Designing a helical minibinder for a Microcella response regulator

A methionine, with its flexible, sulfur-bearing side chain, sits on a helix of the target, a Microcella response regulator containing a CheY-like receiver. The site around it combines greasy helical residues with loops carrying aspartates, a lysine and a proline.

The target sequence, possibly one domain of the protein: MAAPDRPATVVVADDDDLVRTVLRMALSSMSLTVREAADSRALAAAVDDGAVDLTILDISIPGPGLAANVALVREAAPDARILILSGDTEVPASEAPLIDDFARKPIDLDELRSRVSHLLGTPSASTP

The starting binder, 75 residues long: QEEEEEEEEREEIKRLLKRLEQYLQYLEEILQMLVEEFASNGDEDSEERNEAMMEIFAAAEKIMKTLDKLREIIQ

Co-folded model of the target and the binder:
């Protein structure tokens, strides 16, 4: 059986090393390549380091803020999906059309896998 | 000014309690993954089991550090 050309690539951007590791562990059963970023500078590097299919982005990651981080991902990887995770911060109405999904932390790991599978299996929100 | 400082302290306590709740829920998720791994593999080693066990200690450390920060504020 021929191997697939490449597994989907997911960036996990959160400054909490336990959260990043737990999310990576939860995704390990899905045959994904996972890149990790602890701040916005590392996020920029991760999305520039080749094709990215999904970014899971902590709303409070250290750096220039949600709007700048979303714009950064969109510029570097315009077709990548964006899932925002937040403990108690709301996504501003101005940013809601620019992201693909939003979930509260802590997220149930079965729910995480379901959302990731859905986002990777559907066209980006920018497709007519 | 004193009321602003008390409000900031209350907000910091809320943030720390939320963080503690998050770490406890992730510890529960790690434990569940470990239970499921044992049910599947019994006594056989697996990388999933080893990683889950390491992350239990990491979660416990994060929980203890969060409690220490709370104790510092409410002392």
């Amino acid at each position: 059986m021929a191997a697939p050309d490449r597994p989907a690539t997911v960036v996990v951007a959160d400054d909490d090393d336990l959260v990043r590791t737990v999310l990576r562990m939860a995704l390990s059963s899905m045959s994904l390549t996972v890149r990790e970023a602890a701040d916005s500078r590392a996020l920029a590097a991760a999305v520039d380091d080749g094709a990215v299919d999904l970014t899971i982005l902590d709303i409070s990651i250290p750096g220039p803020g949600l709007a700048a981080n979303v714009a950064l991902v969109r510029e570097a990887a315009p077709d990548a999906r964006i899932l925002i995770l937040s403990g108690d911060t709301e996504v501003p109405a101005s940013e809601a059309p620019l992201i693909d999904d939003f979930a509260r932390k802590p997220i149930d790991l079965d729910e995480l896998r379901s959302r990731v599978s859905h986002l990777l299996g559907t066209p980006s929100a920018s497709t007519p | 000014q004193e009321e602003e400082e008390e409000e900031e302290e209350r907000e910091e306590i809320k943030r720390l309690l939320k963080r503690l709740e998050q770490y406890l829920q992730y510890l529960e998720e790690i434990l569940q993954m470990l239970v499921e791994e044992f049910a599947s593999n019994g006594d056989e080693d697996s990388e999933e089991r080893n990683e889950a066990m390491m992350e239990i200690f990491a979660a416990a450390e994060k929980i203890m550090k969060t409690l220490d920060k709370l104790r510092e504020i409410i002392q």

Every structure and binding outcome here is computed, and none is measured. Each candidate changes the binder and is compared with the parent sequence, the best design so far. Binder positions 18 to 33 lie in helix 1, and 48 to 62 in helix 2.

1. What does p.Ile30Met/p.Ala59Val do, where the binder's Ile30 rests on target Val22 and its Ala59 on target Leu18? Predicted binding is weaker, and the model cannot place the binder reliably. Either change could disturb the fit against the target helix, so the starting design stays.

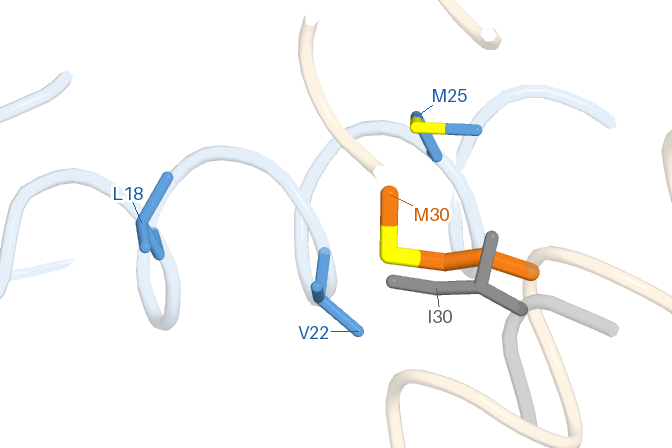
The p.Ile30Met change near target Leu18, Val22 and Met25, with the old side chain gray, the new one orange and target residues blue. The close-ups each come from a single predicted structure, whose polar contacts are dashed; a bond that most other predictions lack is treated as absent in the text.

2. The binder's Lys18 has no steady partner, Glu48 grazes target Ser28, and Glu55 lies on target Thr21 and Met25; how does p.Lys18Phe/p.Glu48Leu/p.Glu55Leu fare? Predicted binding is stronger, and all three are kept. Phe18 reaches target Gly87, both leucines meet Met25, and Leu55 retains Thr21. The binder's Tyr26 also gains a hydrogen bond to the backbone of target Ile107. Greasy side chains probably suit this surface better than charges.

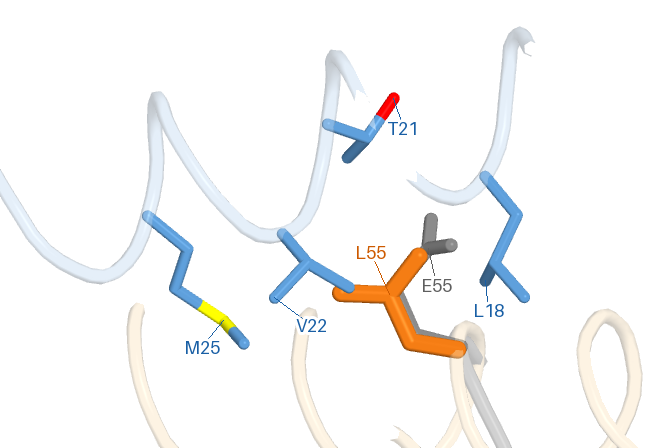
The p.Glu55Leu change beside target Leu18, Thr21, Val22 and Met25.

3. Besides that bond, Tyr26 covers target Val19, Val22 and Pro106, while the binder's Glu29 touches target Leu109 near the like-charged Asp108. What follows from p.Tyr26Met/p.Glu29Arg? Predicted binding is much weaker, with no dependable placement. Arginine might complement Asp108, but losing the tyrosine's ring and hydroxyl may outweigh any benefit.

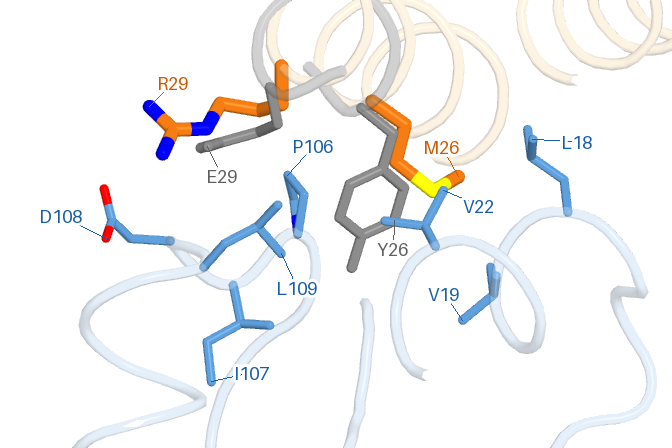
The p.Tyr26Met/p.Glu29Arg changes near target Val19, Val22 and Pro106 to Leu109.

4. Consider p.Gln22Met/p.Leu48Glu/p.Glu51Trp. The binder's Gln22 brushes target Asp16, Val19, Lys105 and Pro106; Leu48 and Glu51 touch target Met25, and Glu51 forms a salt bridge with target Arg24. Which way does it go? Toward weaker predicted binding. Met22 lies on target Val19 and Pro106, and Trp51 on Thr21 and Arg24, but positions 48 and 51 both leave Met25, a plausible cost. Tyr26's backbone bond and Ile30's contact disappear too.

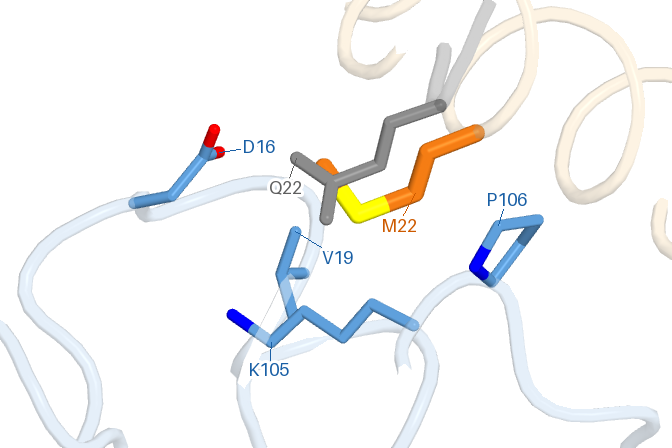
The p.Gln22Met change beside target Asp16, Val19, Lys105 and Pro106.

5. The binder's Tyr23 hydrogen-bonds to target Asp16 and touches Leu18, its Gln25 bonds to the backbone of target Pro106, and its Leu48 meets Met25. What about p.Tyr23His/p.Gln25Glu/p.Leu48Ile? This candidate is weaker in predicted binding. His23 preserves the tyrosine's contacts, but Glu25 loses the backbone bond, probably because a carboxylate cannot donate one, and Ile48 only skims Met25. Tyr26's backbone bond also goes, as does the bridge from binder Lys62 to target Asp16.

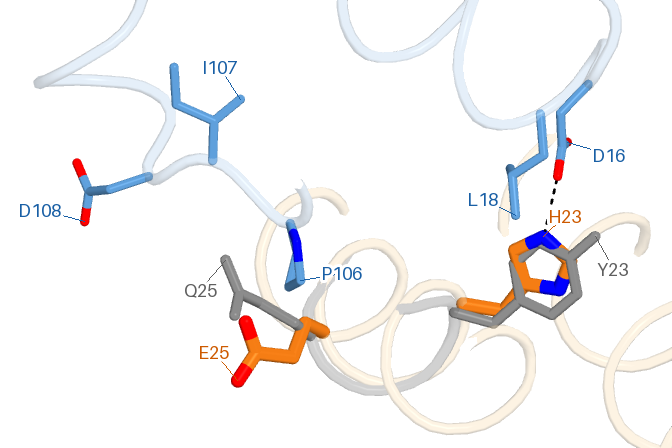
The p.Tyr23His/p.Gln25Glu changes near target Asp16, Leu18 and Pro106.

6. What happens with p.Tyr23Arg/p.Glu51Ile/p.Leu55Met, which replaces the binder's partners for target Asp16, Arg24 and Thr21, respectively? Predicted binding becomes far weaker, and no reliable complex emerges. Removing a ring and a salt bridge together may be too disruptive, though no single change can be blamed.

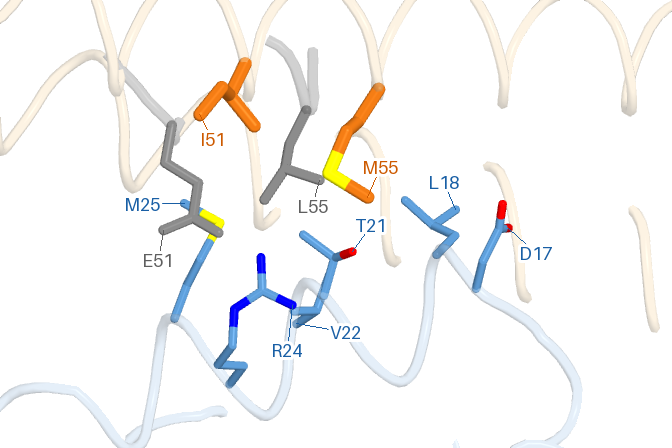
The p.Leu55Met/p.Glu51Ile changes near target Thr21, Arg24 and Met25.

7. The binder's Gln22 sits loosely beside target Lys105 and Pro106, so what does p.Gln22Glu do alone? Predicted binding is about the same, and the parent sequence stays. Glu22 bridges to Lys105 and rests on Pro106, but Tyr26 loses its backbone bond and binder Met33 leaves target Leu109. Gains and losses seem to cancel.

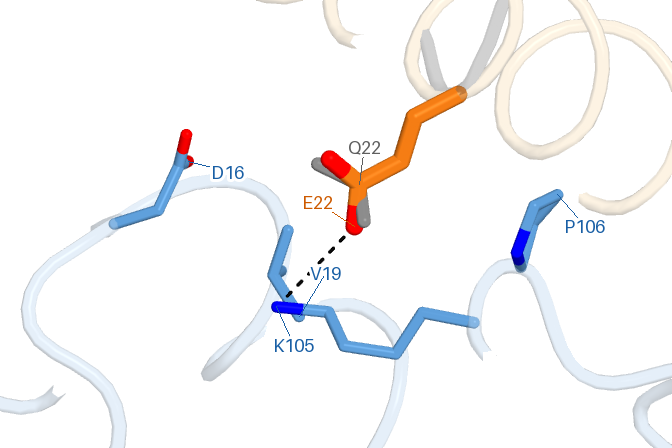
The p.Gln22Glu change beside target Asp16, Val19, Lys105 and Pro106.

8. The binder's Gln25 and Tyr26 bond to the target's loop backbone, and Lys62 pairs with target Asp16 and Asp17. How does p.Gln25Val/p.Tyr26Gly/p.Lys62Tyr compare? Predicted binding is much weaker, and the binder's position is uncertain. None of the new side chains can reproduce its predecessor's polar links, and glycine probably leaves a hole while loosening the helix.

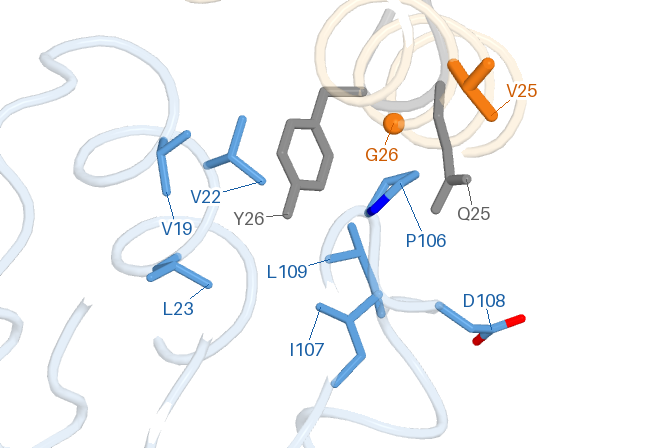
The p.Tyr26Gly/p.Gln25Val changes near target Val19, Val22, Pro106 and Ile107.

9. What of p.Tyr23Phe/p.Ala52Thr, given that the binder's Tyr23 bonds to target Asp16 and its Ala52 touches target Met25? The prediction is for far weaker binding, without a trustworthy arrangement. Phenylalanine lacks the hydroxyl that bonds to Asp16, a likely cost, although the threonine may contribute.

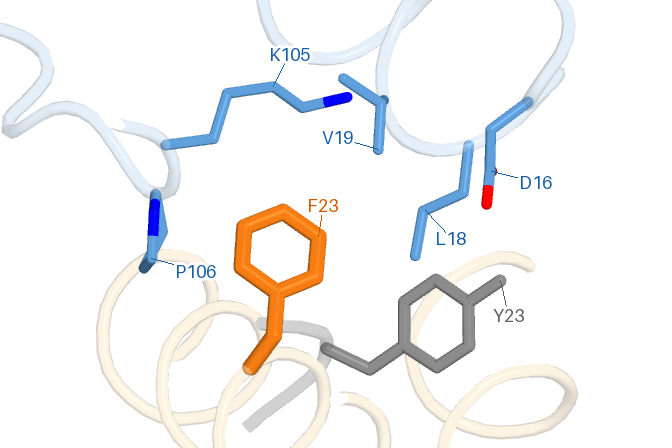
The p.Tyr23Phe change, laid onto the earlier design's pose, near target Asp16 and Leu18.

10. The binder's Ile30 leans on target Val22; does moving its branch point with p.Ile30Leu matter? It gives stronger predicted binding and joins the parent sequence. Leu30 touches target Met25. Binder Gln25 now bonds to target Asp108, Tyr26 reaches Leu109, and Glu29 bonds to Leu109's backbone, although the Met33–Leu109 and Lys62–Asp16 links lapse. Leucine may let helix 1 settle better against the loop.

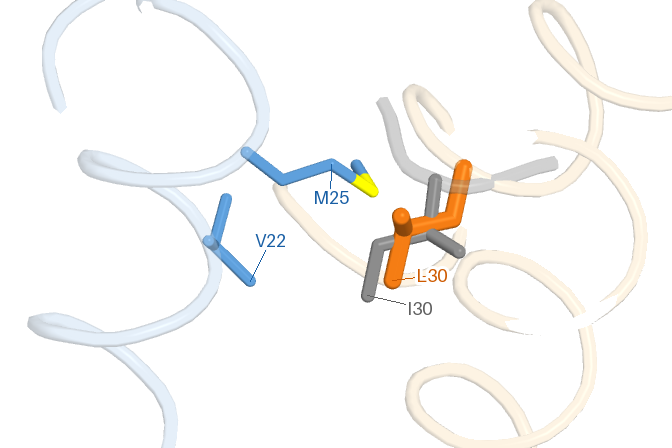
The p.Ile30Leu change beside target Val22 and Met25.

11. Now the binder's Phe18 lies on target Gly87 and Lys105, and Glu51 still pairs with target Arg24. What does p.Phe18Tyr/p.Glu51Tyr bring? Weaker predicted binding results. Tyr18 bonds to Lys105 and Tyr51 to Arg24, but the salt bridge and the bond from binder Gln25 to target Asp108 vanish. New hydrogen bonds need not repay those displaced.

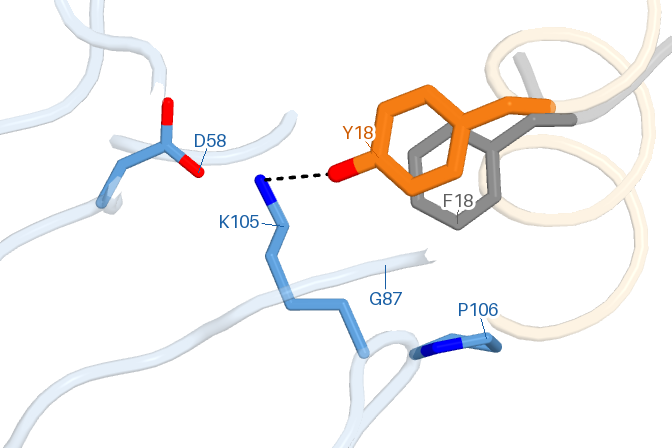
The p.Phe18Tyr change near target Asp58, Gly87, Lys105 and Pro106.

12. The binder's Tyr26 spans target helix and loop, while Leu55 covers target Leu18, Thr21, Val22 and Met25. What if they trade side chains, as p.Tyr26Leu/p.Leu55Tyr? Predicted binding is weaker. Leu26 touches only target Leu18, Val19 and Val22, and Tyr55 only Leu18 and Thr21. Binder Gln25 and Glu29 lose their loop bonds too, suggesting that leucine is too short to hold the loop.

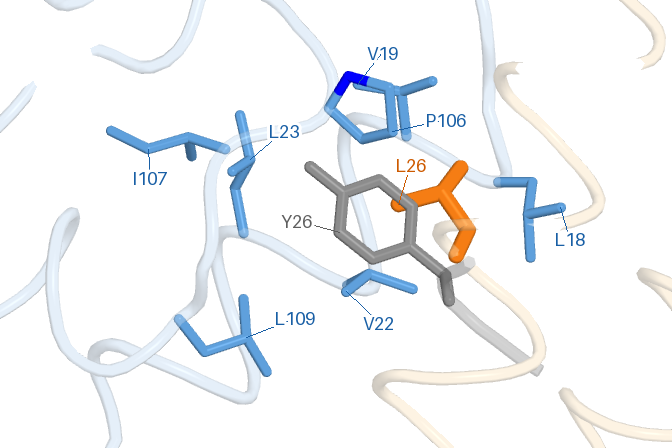
The p.Tyr26Leu change among target Leu18, Val19, Val22, Pro106 and Ile107.

13. Take p.Gln25Phe/p.Arg49Met/p.Glu51Trp, where the binder's Gln25 meets target Pro106 and Asp108, Arg49 has no steady partner, and Glu51 meets target Arg24 and Met25. What is the result? Predicted binding is stronger, and all three carry forward. Phe25 spreads over target Pro106, Ile107 and Asp108, and Trp51 over Thr21, Arg24 and Met25, while Met49 stays unengaged. Broad rings probably offset the lost polar links, including Glu29's backbone bond. Unlike in candidate 4, the tryptophan here accompanies Leu48 and reaches Met25.

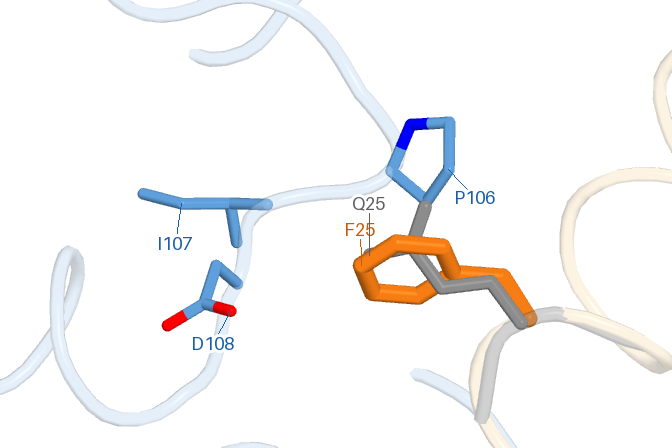
The p.Gln25Phe change beside target Pro106, Ile107 and Asp108.

14. With the binder's Gln22 on target Val19 and Tyr23 on target Asp16 and Leu18, how does p.Gln22Glu/p.Tyr23Glu behave? Predicted binding turns far weaker, and no convincing placement is found. Glu22 alone was neutral in an earlier parent sequence, so suspicion falls on Glu23, which would face an acid with another acid.

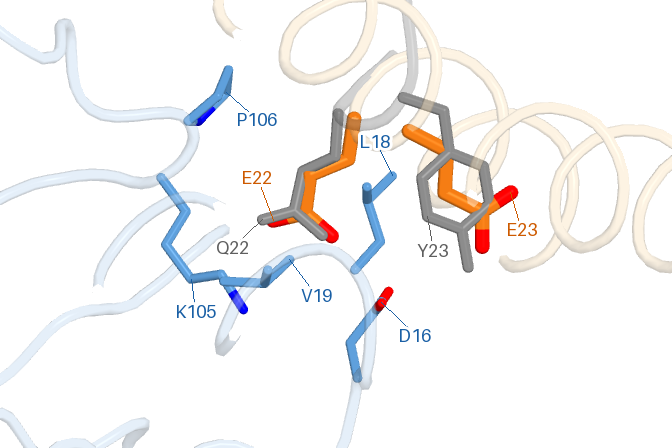
The p.Gln22Glu/p.Tyr23Glu changes near target Asp16, Leu18, Val19 and Lys105.

15. The binder's Glu29 touches target Leu109, Asn50 has no steady partner, and Trp51 covers target Thr21, Arg24 and Met25. Where does p.Glu29Asn/p.Asn50Ala/p.Trp51Leu land? On the weaker side in predicted binding. Asn29 bonds to Leu109's backbone and Ala50 stays unengaged, but Leu51 retains only Met25. That lost coverage is the likeliest explanation.

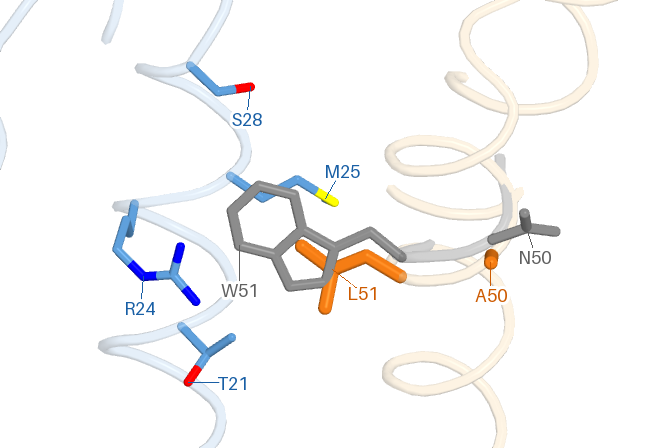
The p.Trp51Leu/p.Asn50Ala changes near target Thr21, Arg24, Met25 and Ser28.

16. What comes of p.Tyr26Leu/p.Leu55His/p.Ala59Leu, when the binder's Tyr26 holds the target loop, Leu55 the target helix, and Ala59 touches target Leu18? Much weaker binding is predicted, with no settled complex. Losing the tyrosine again, while putting polar histidine against a greasy patch, plausibly undermines both helices' contacts.

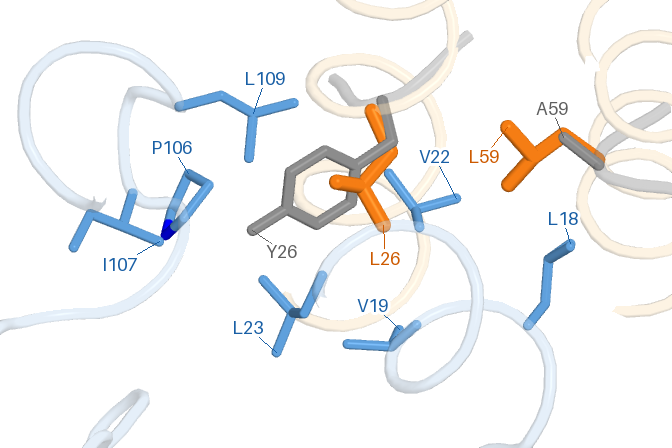
The p.Tyr26Leu/p.Ala59Leu changes near target Leu18, Val19, Val22 and Ile107.

17. The binder's Met33 lies against target Met25; what does p.Met33Glu do? Predicted binding is essentially unchanged, and the methionine stays. Glu33 bridges to target Arg113 but approaches target Asp110, so attraction and repulsion may balance. Glu29 regains its backbone bond and Trp51 reaches target Ser28, without net benefit.

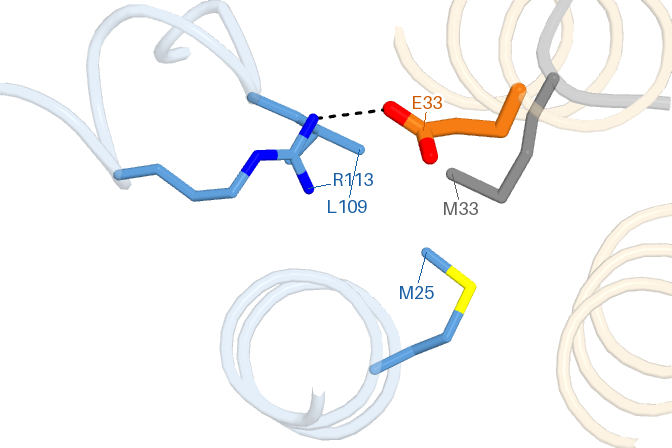
The p.Met33Glu change near target Met25, Leu109 and Arg113.

18. How does p.Ala59Ile affect the spot where the binder's Ala59 meets target Leu18? Predicted binding holds about level, and alanine remains. Ile59 only grazes target Leu18 and Val22, and binder Lys62 loses its bridge to target Asp17. Extra bulk seems tolerated but unrewarded.

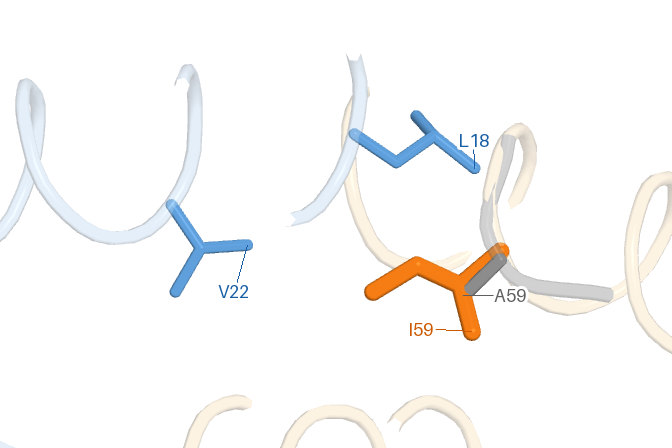
The p.Ala59Ile change beside target Leu18 and Val22.

19. The binder's Glu29 touches target Leu109 beside the acidic Asp108, and Ala52 just brushes target Met25. What does p.Glu29Gln/p.Ala52Ile yield? Stronger predicted binding, so both are kept. Gln29 bonds to Asp108 and to Leu109's backbone, while Ile52 remains marginal. Trp51 gains target Ser28, and Leu30 leaves Met25. Turning repulsion into a hydrogen bond is the likely benefit, though it is not tested alone.

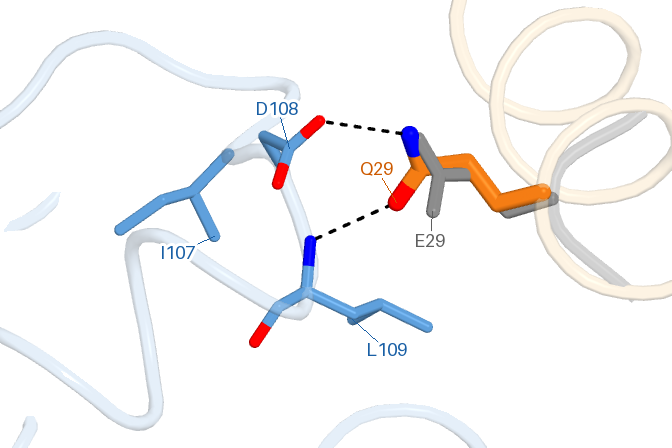
The p.Glu29Gln change beside target Ile107, Asp108 and Leu109.

Candidate 19 is the best design overall, with a confidently modelled interface and far stronger predicted binding than the start.

Its sequence: QEEEEEEEEREEIKRLLFRLEQYLFYLEQLLQMLVEEFASNGDEDSELMNWIMMLIFAAAEKIMKTLDKLREIIQ

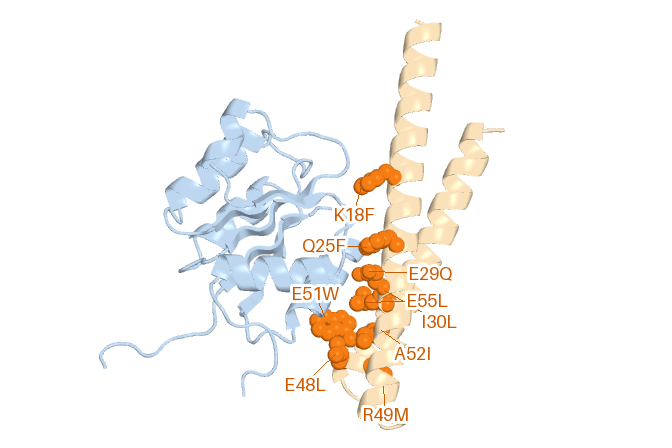
The final complex, with the target pale blue, the binder pale orange and side chains that differ from the start as orange spheres.

What does this target want? On binder helix 1, the predictions favor tyrosine at 23, bonding to target Asp16, and at 26, joining target Val19 and Val22 to the Ile107 backbone. Every candidate replacing either has weaker predicted binding, though each carries other changes. They also favor phenylalanines at 18 and 25, lying over the loops, and neutral glutamine at 29, beside target Asp108. Leucine at 30 is the only gain shown by a lone change, and it probably acts indirectly.

On helix 2, the predictions favor leucines at 48 and 55 and tryptophan at 51, gathered around target Met25, with Lys62 paired to target Asp17. Alanine suffices at 59. They argue against shrinking the key rings, placing acids beside target Asp16 or Asp108, and returning charge to the greasy patch. Added salt bridges from binder positions 22 and 33 bring no predicted gain.